The target is pyrimidine/purine nucleoside phosphorylase from Pseudacidovorax.

Target sequence: MSIQKTLDGVSVATSANVYFDGKCVSHGVTLADGRKCTVGVILPASLTFNTGAPEIMEGTAGSCEYRLDGESEWKRSAAGEKFNIPGNSKFEIRVSGEPYSYICHFG

Starting nanobody, numbered sequentially along its chain: EVQLVESGGGLVQPGRSLTLSCAASGFPFSKYEMGWYRQAPGKQRELVAAIGKNIILYADSVKGRFTISRDNAKNSIYLQMNSLRPEDTALYYCAAKGNGSTRRYWGQGTQVTVSS

Predicted structure:
Amino acid sequence: MSIQKTLDGVSVATSANVYFDGKCVSHGVTLADGRKCTVGVILPASLTFNTGAPEIMEGTAGSCEYRLDGESEWKRSAAGEKFNIPGNSKFEIRVSGEPYSYICHFG
Amino acid sequence: EVQLVESGGGLVQPGRSLTLSCAASGFPFSKYEMGWYRQAPGKQRELVAAIGKNIILYADSVKGRFTISRDNAKNSIYLQMNSLRPEDTALYYCAAKGNGSTRRYWGQGTQVTVSS
């Protein structure tokens, strides 16, 4: 598995997105070419996210389980792995034990 | 002033369903994190479900049985409670918290009693 350790030459929004008393925290990031992502962490919790644009979740530490809308089976995603979420949809993610760190890519 | 008014509680048999409602006023509703908490006698108040703009959190004990939703046009949140169990018996509170705030606002609560 290849784990992304750093994002270089980027602009980071210094105001954090803080959800549910810190169960999920992220910062917006603008890459050098203008593309946007978020870098964040999910502490042990069960969350449901709604998507506008398609997203790619890239793990950078820990692991999670996820389930896309309409699917019955949970899948596991660990650091160095990616999974895709369709736009205009939703997904469930659950984290147990250790926090799950990620980069979320849009579009 | 912030107001949160819960309704829909009652006495129900195990396995039945209830829907709780919370009407809110006095703050920019669509920007606030909303939630349902509950407190059983002799226990600490615990989070049941919370809802932001595009993200929802459920307590493990209710996941798959309870559904939180919000209607920004009506400044309201709802809790659909299915497959109710005696251990769901509690006083249920609506709560609201603004982004970046440390203060959480509370309603007066609505009693849910699940009794066989």
């Amino acid at each position: 598995m290849s784990i992304q350790k750093t994002l270089d030459g980027v602009s980071v929004a210094t105001s954090a997105n803080v959800y549910f008393d810190g169960k999920c925290v992220s910062h917006g990031v603008t890459l050098a070419d203008g593309r946007k992502c978020t870098v964040g962490v999910i502490l042990p919790a069960s969350l449901t996210f709604n998507t506008g644009a398609p997203e790619i979740m890239e793990g950078t530490a820990g692991s999670c389980e996820y389930r896309l809308d309409g699917e019955s089976e949970w899948k596991r995603s660990a650091a160095g792995e990616k999974f895709n979420i369709p736009g205009n949809s939703k997904f469930e993610i659950r984290v147990s034990g250790e926090p799950y760190s990620y980069i979320c890519h849009f579009g | 002033e912030v107001q949160l008014v819960e309704s829909g509680g009652g006495l129900v048999q195990p396995g039945r369903s209830l829907t709780l409602s919370c009407a809110a006023s006095g703050f920019p509703f669509s920007k606030y994190e909303m939630g349902w908490y509950r407190q059983a006698p002799g226990k600490q108040r615990e989070l049941v479900a919370a809802i932001g703009k595009n993200i929802i959190l459920y307590a493990d004990s209710v996941k798959g049985r309870f559904t939180i939703s919000r209607d920004n046009a009506k400044n309201s949140i709802y809790l659909q409670m299915n497959s109710l169990r005696p251990e769901d018996t509690a006083l249920y509170y609506c709560a609201a918290k603004g982004n970046g705030s440390t203060r959480r606002y509370w309603g007066q609560g609505t009693q849910v009693t699940v009794s066989s």

Every structure here is computed, and every statement about binding is a prediction drawn from a modelled interface rather than a measurement.

## Arginine 104 to lysine

Arg104, in the binder's CDR3 loop, forms a salt bridge with target Asp21. The lysine mutant is predicted to bind worse, so the starting sequence remains the working design. No reliable bound arrangement emerges. Since both side chains are positive, arginine's reach or its forked hydrogen-bonding tip may matter beyond charge alone.

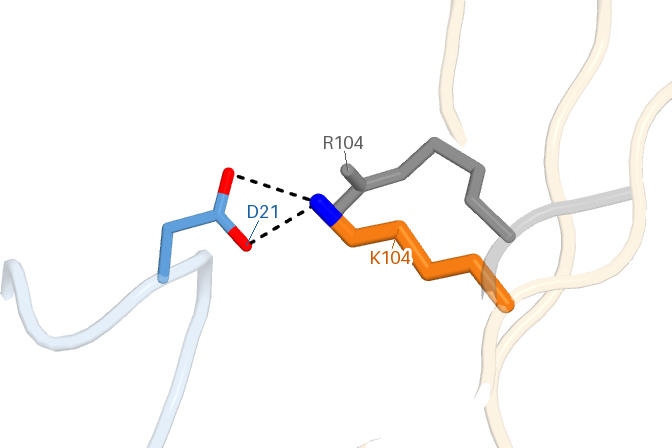
Arginine 104 to lysine beside target Asp21, with the old side chain gray, the new one orange and the target's residues blue. Throughout, dashed lines are the polar contacts of just the one model drawn; the discussion ignores those that don't recur across predictions.

## Asparagine 54 to proline

In CDR2, Asn54 makes a backbone-to-backbone hydrogen bond with target Asn50. The binder bearing proline is expected to engage the target far less tightly than the working design, and its placement is uncertain. Proline lacks an amide hydrogen and restricts the backbone, either of which could upset this pairing.

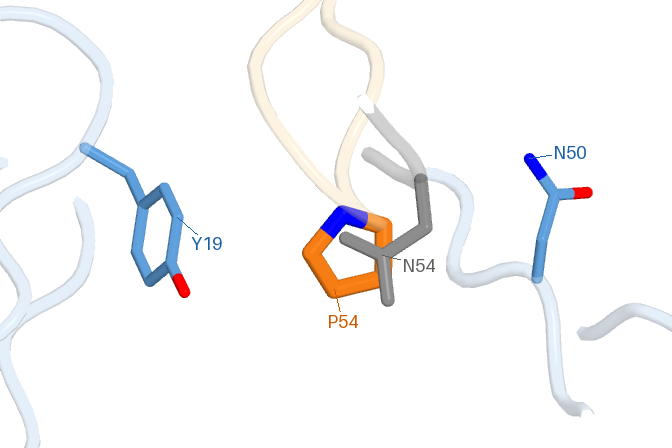
Asparagine 54 to proline, with target Tyr19 and Asn50.

## Leucine 57 to isoleucine

Leu57 of CDR2 rests against target Phe20, Lys23 and Leu47. For the isoleucine mutant, predicted binding is much worse, and leucine stays. The new contacts cannot be assigned with confidence. Hydrophobicity hardly changes, so branching closer to the backbone may be what fits poorly.

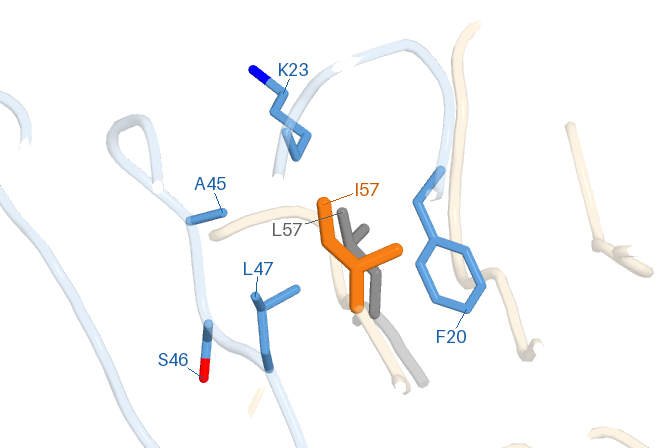
Leucine 57 to isoleucine, with target Phe20, Lys23 and Leu47.

## Asparagine 54 to leucine

Leucine replaces the binder's Asn54, whose backbone pairs with that of target Asn50. Set against the working design, this mutant is a far weaker predicted binder, with no dependable docked structure. Leucine can still make backbone hydrogen bonds, which suggests that asparagine's polar side chain or its ease in tight turns also matters.

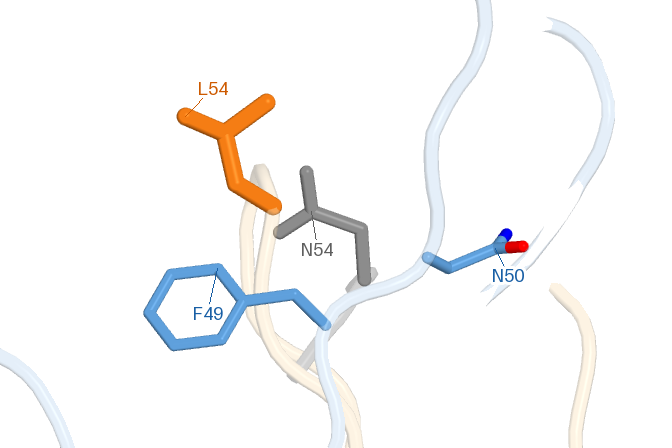
Asparagine 54 to leucine, with target Phe49 and Asn50.

## Leucine 57 to tyrosine

This edit puts an aromatic ring where binder Leu57 meets target Phe20, Lys23 and Leu47. The prediction is a setback, and the edit is dropped. The model settles on no clear arrangement, but the ring may be too bulky for the site.

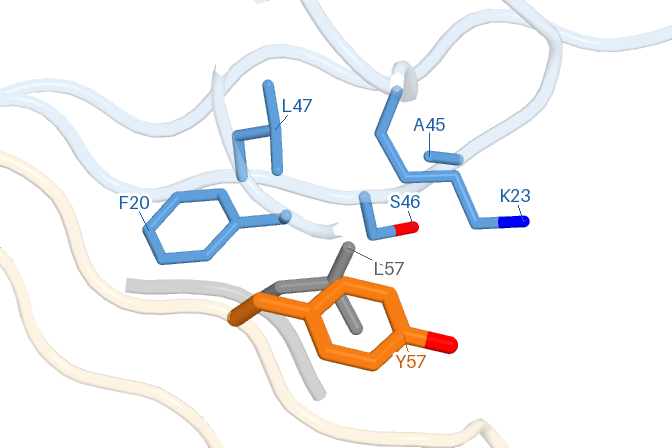
Leucine 57 to tyrosine, with target Phe20, Lys23 and Leu47.

## Leucine 57 to aspartate

A short, negative side chain replaces binder Leu57 against target Phe20, Lys23 and Leu47. In the model the mutant behaves as a greatly improved binder, and it becomes the working design.

Asp57 still touches Phe20 and Leu47 and forms a salt bridge with Lys23. Elsewhere, binder Asn54 and Asn99 gain hydrogen bonds to the backbones of target Asn50 and Ala16, respectively. The gain may reflect both the charge pairing and a better seating of the loops.

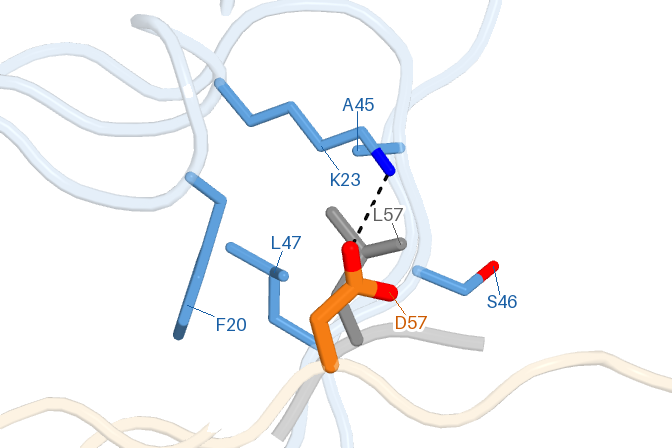
Leucine 57 to aspartate, with target Phe20, Lys23 and Leu47.

## Glycine 52 to lysine

Gly52 in CDR2 only grazes target Tyr19 and Phe20. The lysine mutant is predicted to bind better and is carried forward.

Lys52 lies against both rings and hydrogen-bonds to the backbone of target Val18, while binder Lys53 comes into contact with Tyr19. Lysine's long hydrocarbon stem probably covers aromatic surface that glycine leaves bare.

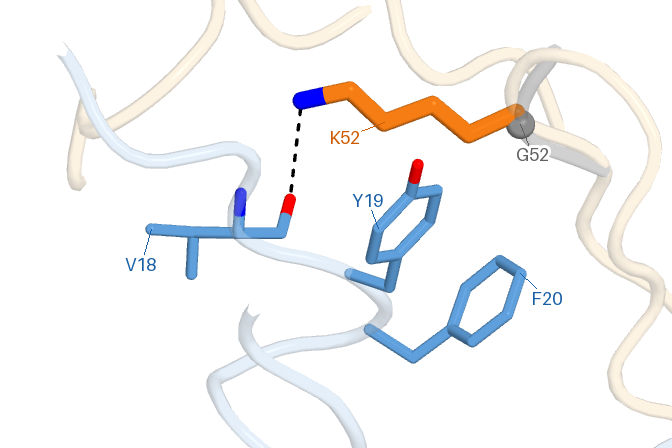
Glycine 52 to lysine, with target Val18, Tyr19 and Phe20.

## Isoleucine 56 to methionine

Ile56 of CDR2 pairs through its backbone with that of target Thr48. With methionine, the binder is expected to engage about as tightly as the working design, which keeps isoleucine. Met56 preserves the hydrogen bond and adds packing against target Thr48 and Asn50, so the backbone seems to do the important work here.

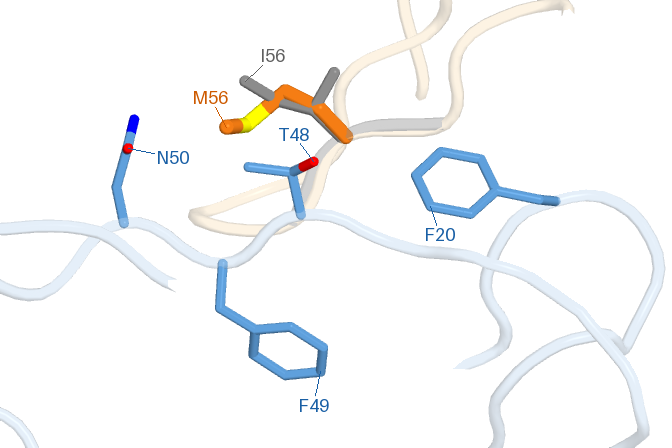
Isoleucine 56 to methionine, with target Thr48 and Asn50.

## Aspartate 57 to leucine

This edit restores leucine in place of binder Asp57, which touches target Phe20, Lys23 and Leu47 and pairs with the charge of Lys23. The modelled interface binds about the same, and aspartate stays.

Leu57 contacts Phe20 and Leu47 without the salt bridge, and binder Lys52 loses its contact with Phe20. These contacts do not explain the tie. Aspartate's earlier advantage apparently depends on context and may shrink once Lys52 is present.

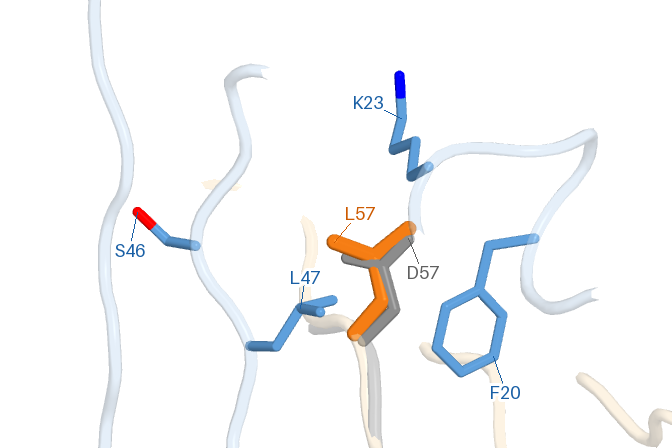
Aspartate 57 to leucine, with target Phe20, Lys23 and Leu47.

## Alanine 50 to methionine

Ala50 of CDR2 sits against target Phe20. Compared with the working design, the methionine mutant is a much weaker binder in the prediction. It cannot be placed reliably, plausibly because a space suited to a methyl group cannot take a long side chain.

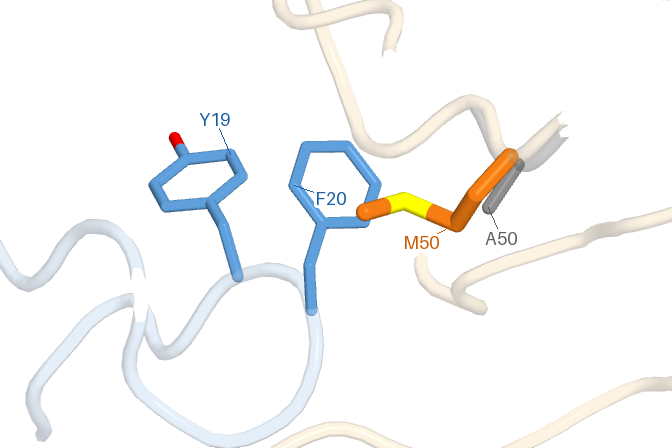
Alanine 50 to methionine, laid onto the earlier design's pose, with target Tyr19 and Phe20.

## Asparagine 99 to lysine

Asn99 in CDR3 hydrogen-bonds to the backbone of target Ala16 and Val18. Lysine is a large predicted setback and is discarded. Lys99 bonds to target Ser15 instead. Asparagine's compact amide can both donate and accept hydrogen bonds, and likely matches this backbone as a long, donor-only side chain cannot.

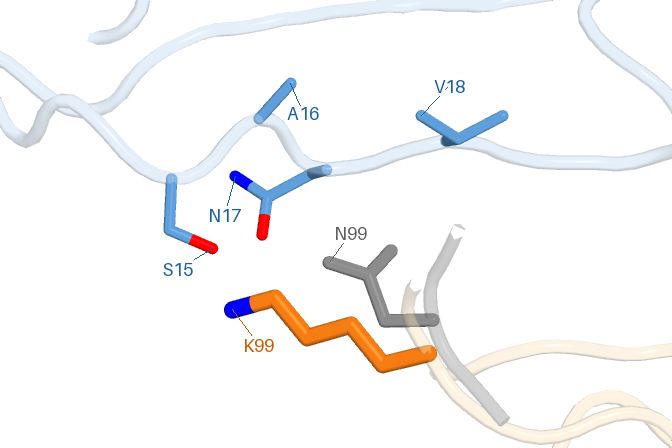
Asparagine 99 to lysine, with target Ser15, Ala16 and Val18.

## Lysine 97 to asparagine

Lys97 of CDR3 forms a salt bridge with target Asp21. The asparagine mutant behaves as an improved binder in the model and becomes the working design.

Asn97 makes no persistent contact with the target, and binder Glu33 now lies near the similarly charged Asp21. Neither change explains the gain. Possibly, with binder Arg104 already paired to Asp21, a second positive group does not repay the cost of shedding its water.

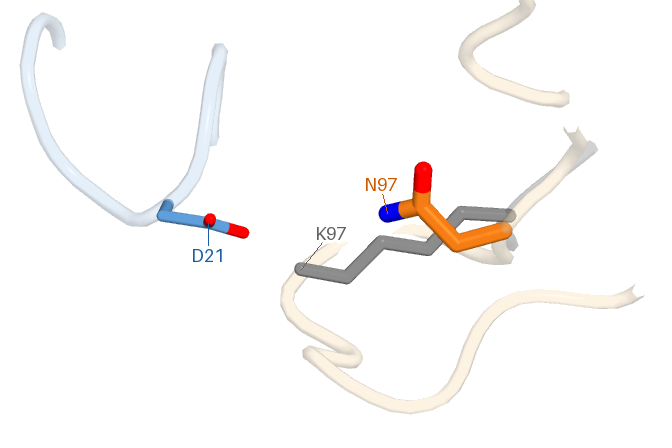
Lysine 97 to asparagine, with target Asp21.

## Isoleucine 55 to valine

Ile55 of CDR2 nestles among target Tyr19, Phe20, Leu47 and Phe49. The valine mutant is predicted to bind about as well, and isoleucine is retained. Val55 reaches the same residues, suggesting that a slightly smaller hydrophobic group suffices.

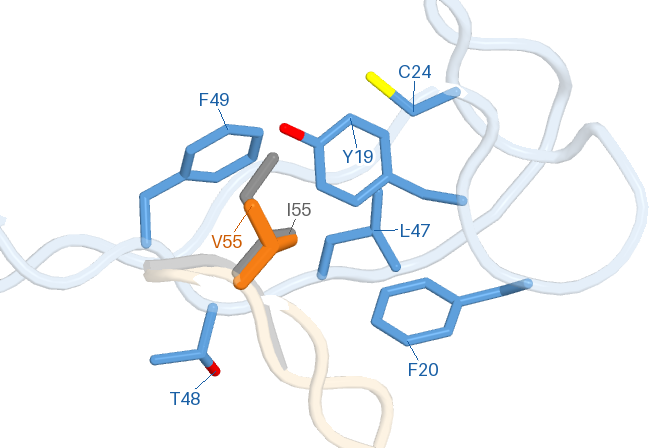
Isoleucine 55 to valine, with target Tyr19, Phe20, Leu47 and Phe49.

## Aspartate 57 to alanine

Binder Asp57 touches target Phe20 and Leu47 and forms a salt bridge with Lys23. The binder bearing alanine is expected to hold less tightly than the working design, so aspartate remains.

Ala57 keeps only the Phe20 contact. Binder Lys53 gains a hydrogen bond to target Asn17, and binder Glu33 is no longer close to target Asp21, but these changes apparently cannot offset the lost packing and charge pair together.

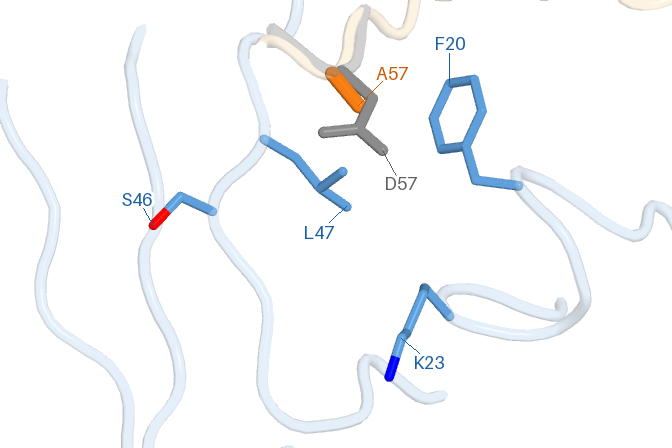
Aspartate 57 to alanine, with target Phe20, Lys23 and Leu47.

## Lysine 52 to histidine

Binder Lys52 covers target Tyr19 and Phe20 and bonds to the Val18 backbone. For the histidine mutant, computed binding is essentially unchanged, and lysine stays. His52 keeps the ring contacts without the hydrogen bond, which points to packing as this position's main contribution.

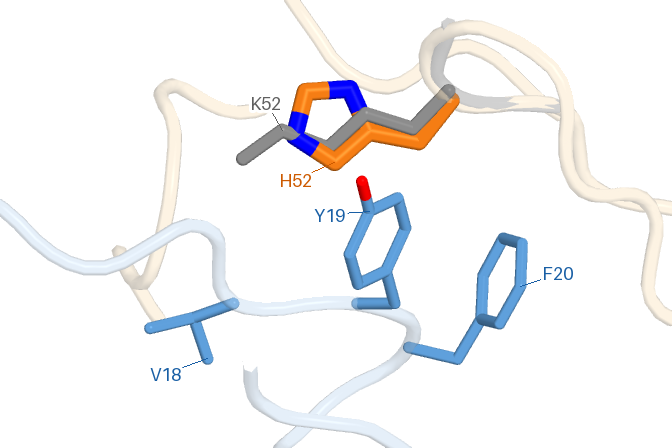
Lysine 52 to histidine, with target Val18, Tyr19 and Phe20.

## Tyrosine 58 to phenylalanine

Tyr58 in CDR2 just brushes target Thr48. The phenylalanine mutant is predicted to be roughly equivalent to the working design and is not adopted. Phe58 is equally peripheral, so the hydroxyl appears dispensable. Binder Lys53 gains a hydrogen bond to target Asn17, and binder Asp57 adds packing against target Lys23, without evident benefit.

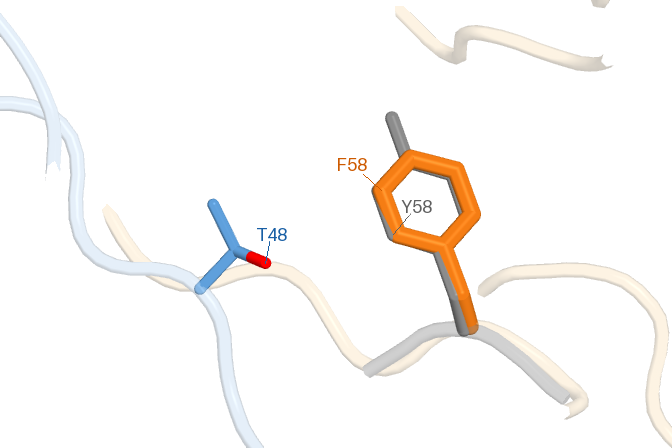
Tyrosine 58 to phenylalanine, with target Thr48.

## Isoleucine 55 to threonine

This edit brings a hydroxyl to where binder Ile55 meets target Tyr19, Phe20, Leu47 and Phe49. The computed result is a severe setback, with no trustworthy bound structure. Threonine is close in shape to the tolerated valine, so the likely cost is burying a polar group in a hydrophobic patch.

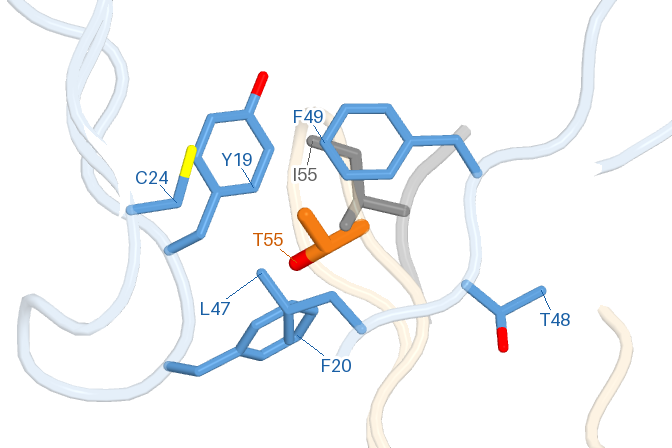
Isoleucine 55 to threonine, laid onto the earlier design's pose, with target Tyr19, Phe20, Leu47 and Phe49.

## Lysine 53 to methionine

Lys53 of CDR2 leans on target Tyr19. In the model, the methionine mutant behaves much like the working design, which keeps lysine. Met53 touches the same ring, suggesting that this contact does not need a charge.

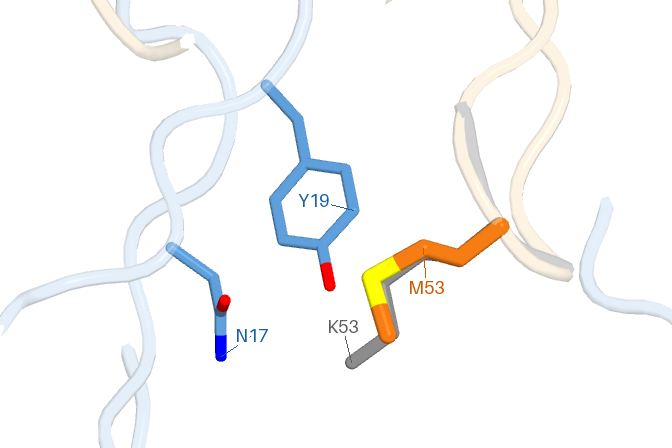
Lysine 53 to methionine, with target Asn17 and Tyr19.

## Asparagine 99 to valine

Valine replaces binder Asn99, the hydrogen-bond partner of the target backbone at Ala16 and Val18. The mutant is predicted to bind far worse and is set aside. Its position on the target is unresolved, but as with lysine, losing the amide is the probable cause.

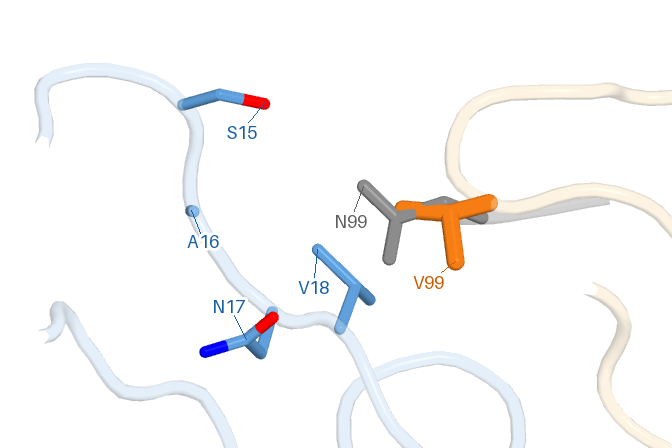
Asparagine 99 to valine, laid onto the earlier design's pose, with target Ala16 and Val18.

## The final design

The best design carries glycine 52 to lysine, leucine 57 to aspartate and lysine 97 to asparagine. It is predicted to bind far better than the starting nanobody, through a confidently modelled interface.

Final sequence: EVQLVESGGGLVQPGRSLTLSCAASGFPFSKYEMGWYRQAPGKQRELVAAIKKNIIDYADSVKGRFTISRDNAKNSIYLQMNSLRPEDTALYYCAANGNGSTRRYWGQGTQVTVSS

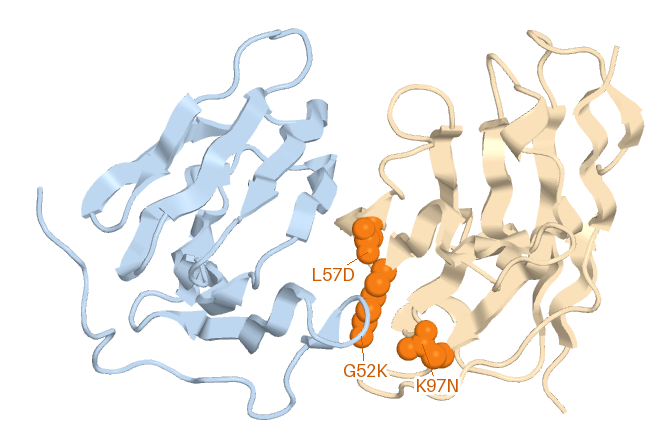
The final complex, with the target pale blue, the binder pale orange and side chains that differ from the start as orange spheres.

The predictions favor a binder that covers target Tyr19, Phe20, Leu47 and Phe49 with CDR2. That means a small alanine at binder position 50, hydrophobic isoleucine or valine at 55, and a side chain at 52 that reaches the rings, such as lysine or histidine. At 57 they favor aspartate facing target Lys23, although leucine does about as well once Lys52 is present.

Around this patch, they favor hydrogen bonds to the target's backbone: binder Asn54 with Asn50, the main chain of binder residue 56 with Thr48, and binder Asn99 with Ala16 and Val18. Near target Asp21, arginine at binder position 104 and asparagine at 97 are each preferred to lysine. Positions 53, 56 and 58 tolerate the edits tried. The changes to avoid in the binder, by these predictions, are bulk at 50, polarity at 55, isoleucine, tyrosine or alanine at 57, and loss of the asparagines at 54 and 99.